# Fitting a minibinder to a Saccharopolyspora DUF2017 protein

The surface in question is a largely helical stretch of a DUF2017 family protein from Saccharopolyspora, where aromatic and other nonpolar side chains lie among charged ones. A 66-residue minibinder covers it, chiefly with its second helix. All structures and binding effects here come from computation, and none has been tested by experiment.

Target sequence: MISWDRQGDNTIVIFSPRQIRWLRKHLTDYLHRVDRALGGRFDDPVISSLFGDDCLRERDLFSRFSRTQAAITTLLNDLPDRGGAIVIRDGQHRMTWTWTVHELRIALAARLGLPSLDVARQSDQPSAQNRLMQWLSTVADTLATAGDRSFVSECFEQ

Starting binder: SEKGLKKLKKSLKKFAKTNDEEGFFMAFMAAANRGNKKAAKIVIEEHEKSGLFPEDLEYFKMLDKR

In silico complex, binder last:
Amino acid sequence: MISWDRQGDNTIVIFSPRQIRWLRKHLTDYLHRVDRALGGRFDDPVISSLFGDDCLRERDLFSRFSRTQAAITTLLNDLPDRGGAIVIRDGQHRMTWTWTVHELRIALAARLGLPSLDVARQSDQPSAQNRLMQWLSTVADTLATAGDRSFVSECFEQ
Amino acid sequence: SEKGLKKLKKSLKKFAKTNDEEGFFMAFMAAANRGNKKAAKIVIEEHEKSGLFPEDLEYFKMLDKR
């Protein structure tokens, strides 16, 4: 469950100490993989899952890894040492959080050997890994629908 | 639903008229988070028609292949 609030232009998200430790652990792991990719190490299945054949030019690849590195660093710097509030201050900051959480879901799926997020969504079996994937999905959806984006919920009713 | 998809398309056209980068972005991310391929395709199509924010569009196309 994600506790969140809106205060003016700010989106406030509250995490437990366990959630912060988890985010820091997996963001740090993802950052190390991106750092190695910036150094020329492209043999990582997480990197292949996120950046595969779509990143064929060296200039585009460096730009994307640098953007990803900066985004992960932003999220890590936003995390309190223990549980507490994370303040998301503007549209660019909110977009950065949203896409980086989505990428973290893809990275986690790749580390677990899952072929796609669609496979992870279809699992009915409760497991620590499925609960984690579902929690990240809830975080990403909360960020995408917070505030004046209520149309999003209406658009996806089936 | 067809009703939901029509509302989405109308909203995206408004985002194009107002240069609302966050609007396009969050519509795509919500579709992607839910695995709604029809909605994701509509966002990409309206985004491409707008001619706006080409780096975001490129990123969305990459993610949609996942």

Every substitution is in the binder. Each mutant is built from and compared with the reference, meaning the best design so far.

## 1. L63V

Is the L63V mutant predicted to be a poorer binder than the reference?

Yes, a poorer one. In helix 4, L63 only grazes target H102 and I106, while valine meets target W99 instead. Its shorter, β-branched side chain may suit the helix less well. The substitution is dropped.

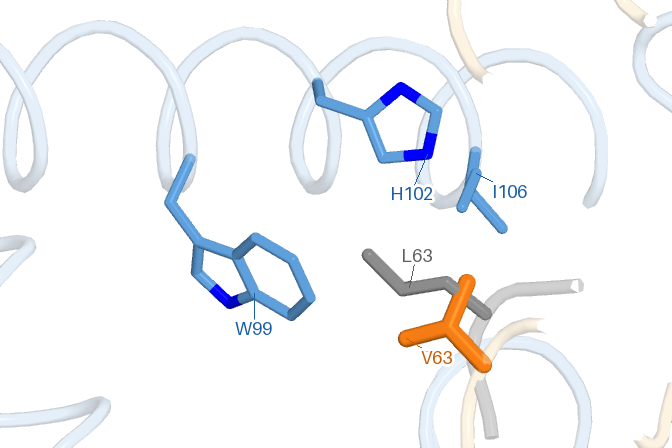
L63V near target W99, H102 and I106, with the old side chain gray, the new one orange and target residues blue. Each close-up shows one of several predicted models, with close polar atoms joined by dashes; the description keeps to bonds found in a majority of the models.

## 2. N19K

Does N19K leave the target bound more firmly in the model?

No, less firmly, so N19 stays. Neither residue at this loop position keeps a steady hold on the target. Elsewhere, binder E55 gains a salt bridge to target R67, and binder F60 and L63 reach target W99. These contacts do not explain the decline.

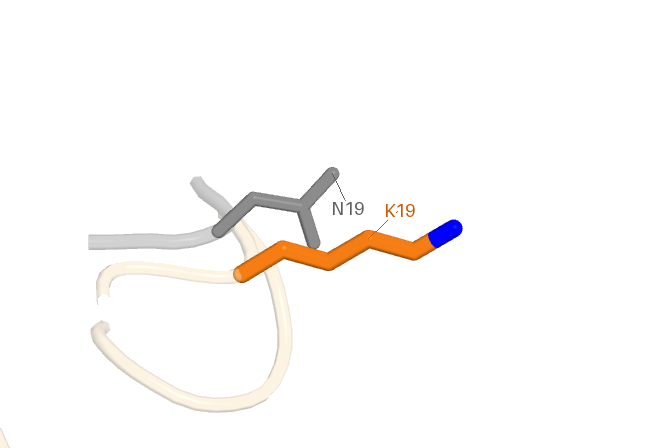
N19K, with no target residue close enough to draw.

## 3. A31I

Suppose A31I is introduced. What happens to predicted binding?

It probably weakens. A31 in helix 2 rests against target F156, but the isoleucine mutant cannot be placed with confidence. Crowding is a plausible, unconfirmed cause. Alanine stays.

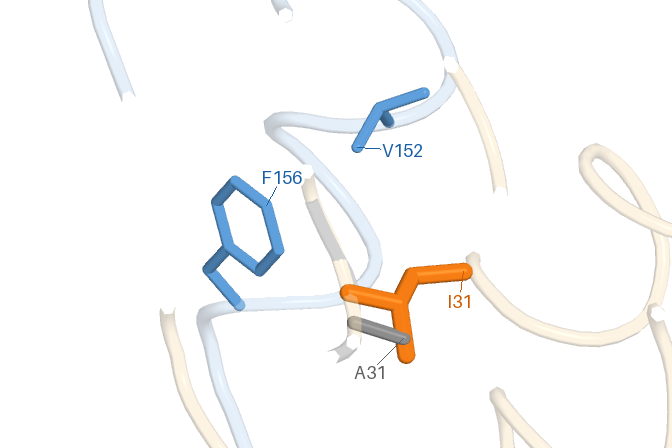
A31I with target V152 and F156.

## 4. D20E

Is D20E expected to make a poorer binder?

No, an equivalent one. The longer glutamate gives up this loop's salt bridge to target R149, and binder M26 loses some packing, while binder K7, L8 and E22 gain contacts. The bridge seems dispensable, but the reference is unchanged.

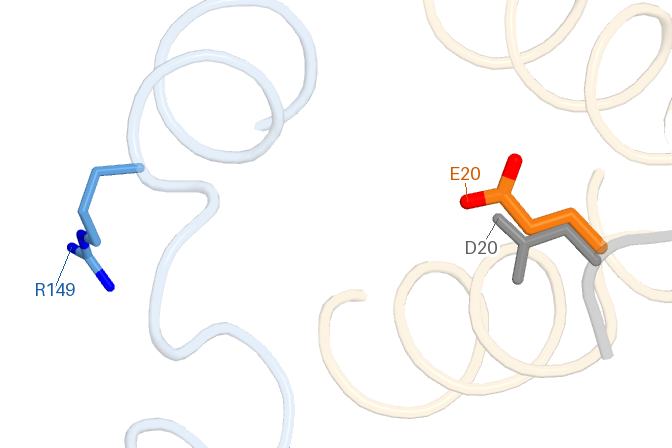
D20E with target R149.

## 5. E21R/R66H

With E21R/R66H, is the target predicted to be held more firmly?

Yes, more firmly, and this mutant becomes the reference. In helix 2, position 21 trades contact with target M95 for a hydrogen bond to target Q92. At the C-terminus, histidine keeps the hydrogen bond to the backbone of target S49 and lays its ring against target I106. Either substitution, or both, could be responsible.

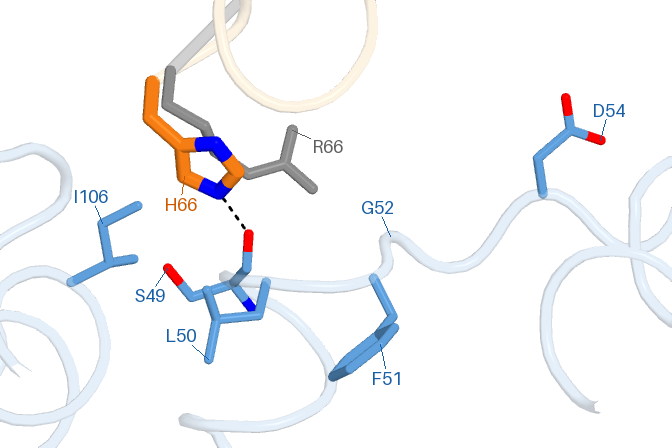
R66H with target S49, L50, F51, G52, D54 and I106.

## 6. F25V/M29F

What would F25V/M29F do to binding in the model?

Probably very little, so the pair is not kept. Both positions lie in helix 2 and retain their partners: target M95 and W99 for position 25, and target T98, W99 and H102 for position 29. One side chain shrinks as the other grows, so opposing effects could be hidden.

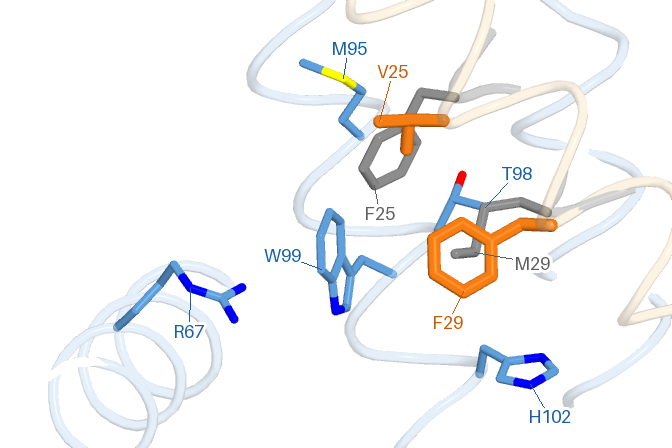
F25V/M29F with target R67, M95, T98, W99 and H102.

## 7. M29F

Is M29F alone a poorer binder by prediction?

No, a better one, and it becomes the reference. Phenylalanine meets the same target T98, W99 and H102 as methionine, but a rigid ring probably fits this partly aromatic patch more snugly. Binder F25 also gains contact with target T98. By comparison, F25V appears to cancel this benefit in the previous mutant.

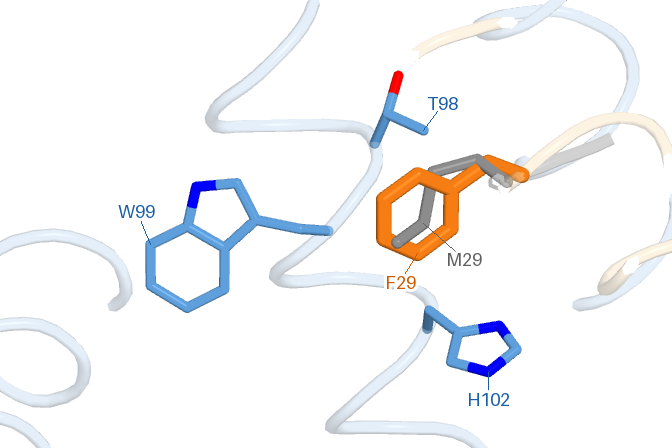
M29F with target T98, W99 and H102.

## 8. F29V

Does F29V give a firmer modelled grip on the target?

No, a far weaker one. Valine still touches target T98 and W99 but no longer reaches H102, and binder L63 loses that histidine too. The small side chain likely leaves the patch underfilled. F29 stays.

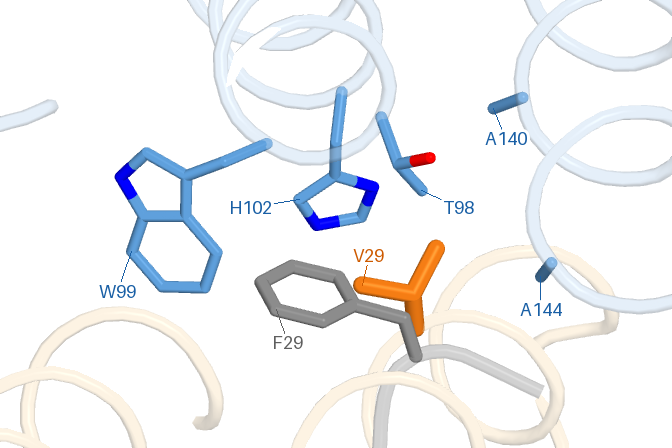
F29V with target T98, W99, H102, A140 and A144.

## 9. Y59F

If Y59F is introduced, how is binding expected to respond?

It probably weakens, so Y59 is retained. In helix 4, tyrosine lies against target W99 and hydrogen-bonds to target E103. Phenylalanine keeps only the W99 contact, suggesting that the hydroxyl matters, although binder E22 also loses its salt bridge to target R149.

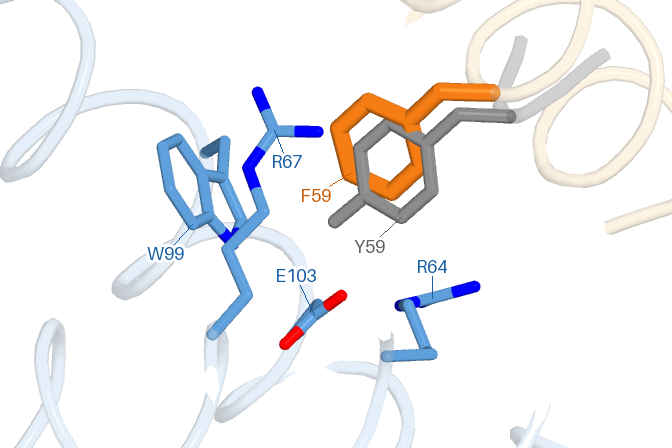
Y59F with target R64, R67, W99 and E103.

## 10. F29Y

Is the F29Y mutant computed to bind more poorly?

Yes, far more poorly, and it is discarded. Tyrosine keeps the contacts with target T98, W99 and H102, while binder H66 loses hydrogen bonds to the backbone of target L50 and L117. The local contacts offer no clear explanation, but the added hydroxyl may be crowded or buried without a partner.

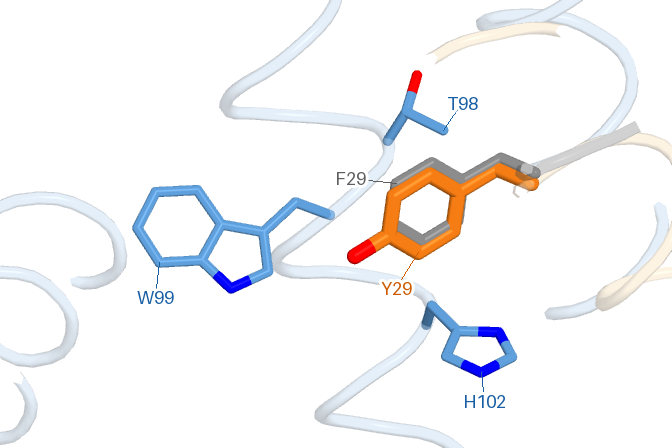
F29Y with target T98, W99 and H102.

## 11. F25M/A31T

Does the model show F25M/A31T holding the target more firmly?

No, much less firmly, and neither substitution is kept. F25 spans target M95, T98 and W99, whereas methionine touches only M95. Threonine at 31 still meets target F156, but brings a polar, β-branched group to a nonpolar contact. Both are plausible liabilities, and their shares cannot be separated.

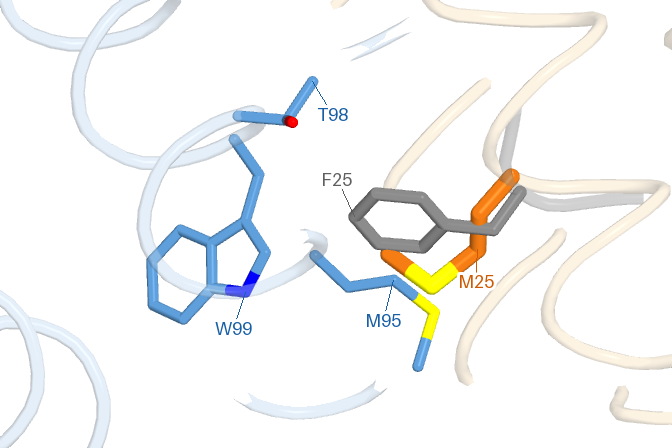
F25M with target M95, T98 and W99.

## 12. L8F

Suppose the binder carries L8F. What becomes of its predicted binding?

It hardly changes. L8 in helix 1 touches target C155 and F156, and phenylalanine adds target F151. Leucine apparently covers this nonpolar patch well enough, and it remains.

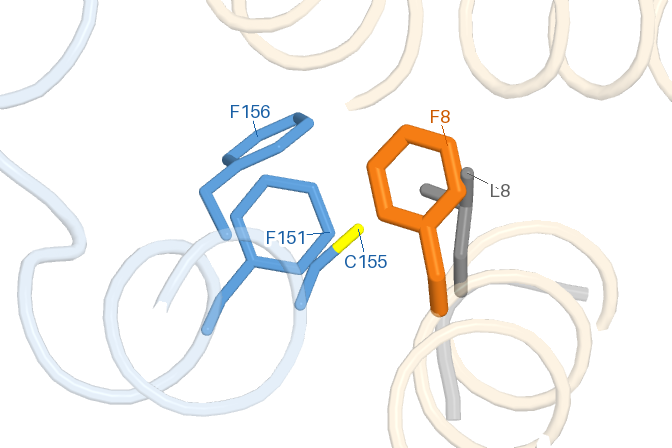
L8F with target F151, C155 and F156.

## 13. N33A

Does N33A make a poorer binder in the prediction?

No, a better one, which becomes the reference. In helix 2, N33 hydrogen-bonds to target H102, R105 and the backbone of A140. Alanine gives these up and nestles against target A140 and D141, while binder R34 gains packing with target D141 and a hydrogen bond to target S153. Binder R21 and H66 lose their bonds to target Q92 and L50, respectively. Alanine favors helices and is cheaper to strip of water, which may outweigh the lost bonds.

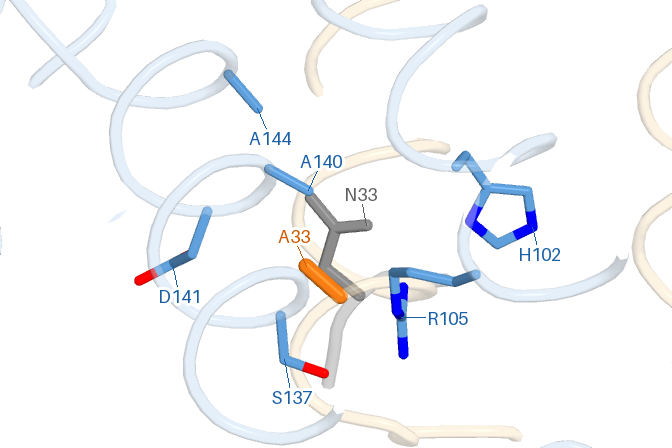
N33A with target H102, R105, S137, A140, D141 and A144.

## 14. M26V

Is the target expected to be bound more firmly with M26V?

No, about as firmly, and M26 stays. From helix 2, methionine reaches target R94, M95, T98, A144 and R149, while valine touches only target F151. Binder A27 also gains F151, which may compensate. A widely connected residue need not be essential.

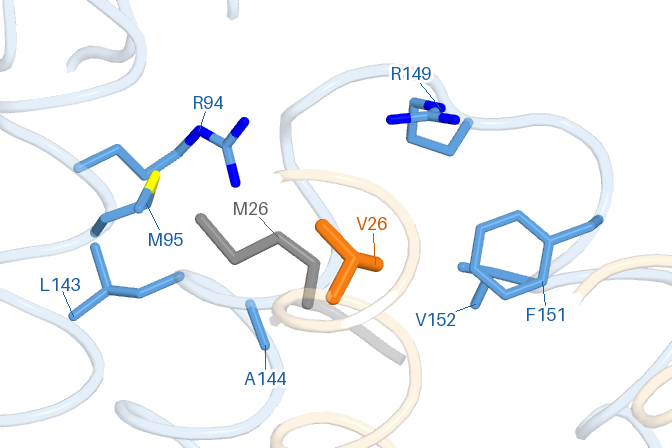
M26V with target R94, M95, L143, A144, R149, F151 and V152.

## 15. R34I

How would modelled binding fare with R34I?

It would probably weaken, so R34 remains. This helix 2 arginine lies against target F156, forms a salt bridge with target D141 and hydrogen-bonds to target S153. Isoleucine keeps F156 and gains a backbone hydrogen bond to target R121, which apparently cannot replace the charged tip.

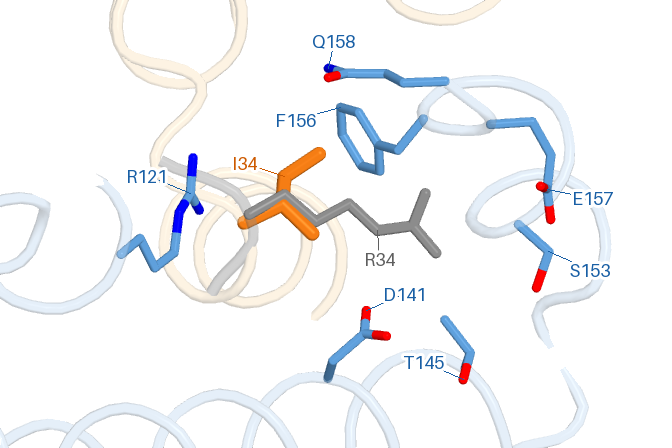
R34I with target R121, D141, T145, S153, F156, E157 and Q158.

## 16. F15D/H66F

Is F15D/H66F predicted to be a poorer binder?

No, a comparable one, and it is not carried forward. Aspartate in helix 1 loses the contact F15 makes with target F151. At 66, phenylalanine replaces the hydrogen bond to target S49 with packing, keeping the I106 contact and the backbone bond to target L117. Both changes may be mild, or they may offset each other.

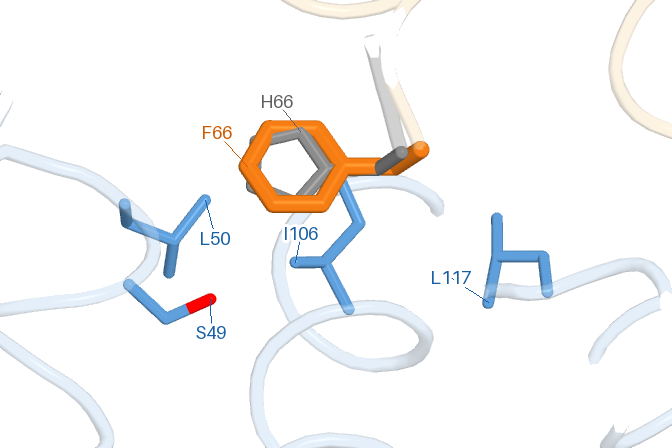
H66F with target S49, L50, I106 and L117.

## 17. F29L/K65E

Does F29L/K65E strengthen the computed hold on the target?

No, it weakens it greatly, and both are rejected. Leucine still meets target T98, W99 and H102, but lacks a flat ring. In helix 4, K65E breaks the salt bridge to target D54 and may add repulsion. Either could account for the loss.

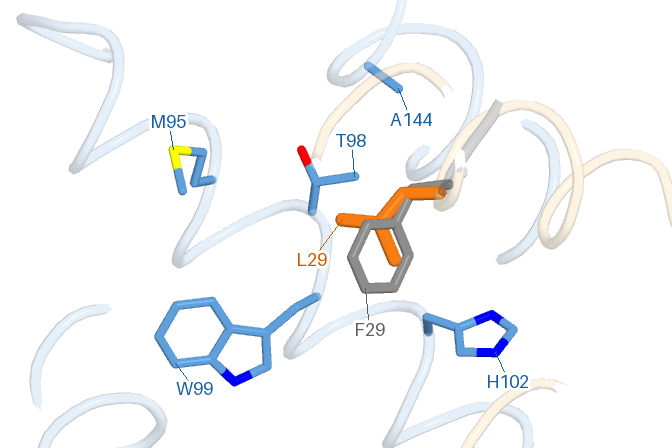
F29L with target M95, T98, W99, H102 and A144.

## 18. E22Y

Suppose E22Y is made. What is the predicted effect on binding?

Little or none, so E22 stays. This helix 2 glutamate forms salt bridges with target R94 and R149. Tyrosine loses them but hydrogen-bonds to R94 and still lies against target G91 and M95. New contacts from binder L8 and A27 to target F151 may help balance the loss.

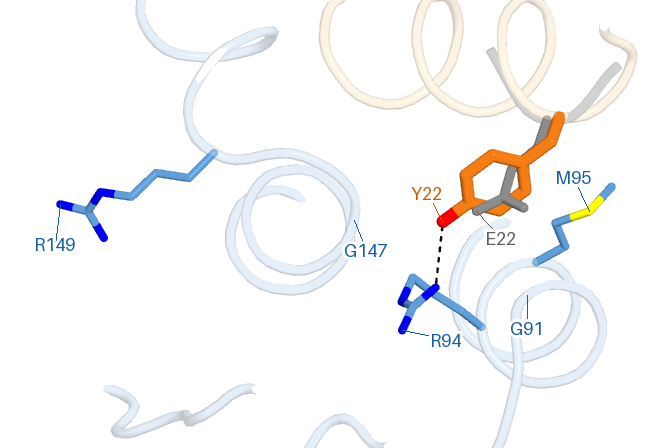
E22Y with target G91, R94, M95, G147 and R149.

## The resulting design

The best design overall is mutant 13, carrying E21R/M29F/N33A/R66H. It is predicted to bind far better than the start, and its interface is modelled with confidence.

Final binder: SEKGLKKLKKSLKKFAKTNDREGFFMAFFAAAARGNKKAAKIVIEEHEKSGLFPEDLEYFKMLDKH

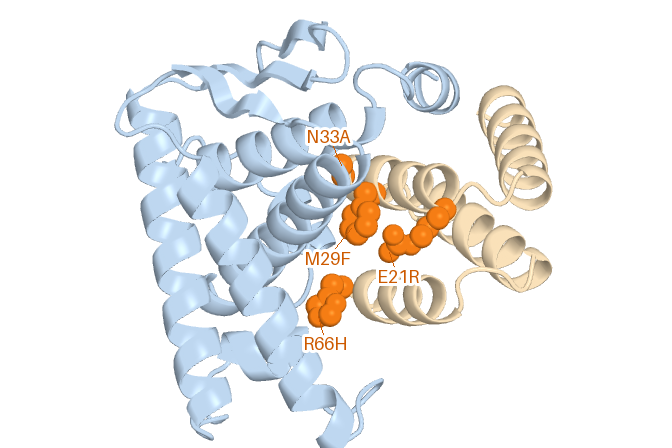
The final complex, with the target pale blue, the binder pale orange and side chains that differ from the start as orange spheres.

## What this target wants from a binder

The predictions favor phenylalanines at binder positions 25 and 29, covering target M95, T98, W99 and H102. Position 29 is especially selective: methionine does less well, and valine and tyrosine far less. They also favor alanine at binder 31, beside target F156, and at 33, beside target A140 and D141.

Among polar contacts, they favor binder R34 facing target D141 and S153, and binder Y59 facing target E103. Binder R21 and H66 are supported only as a pair, and K65 opposite target D54 only tentatively. Binder positions 8, 20, 22 and 26 tolerate the alternatives tried.

The models argue against β-branched residues at binder 31 and 63, lysine at 19, adding a hydroxyl at 29, and removing the hydroxyl at 59 or the arginine at 34.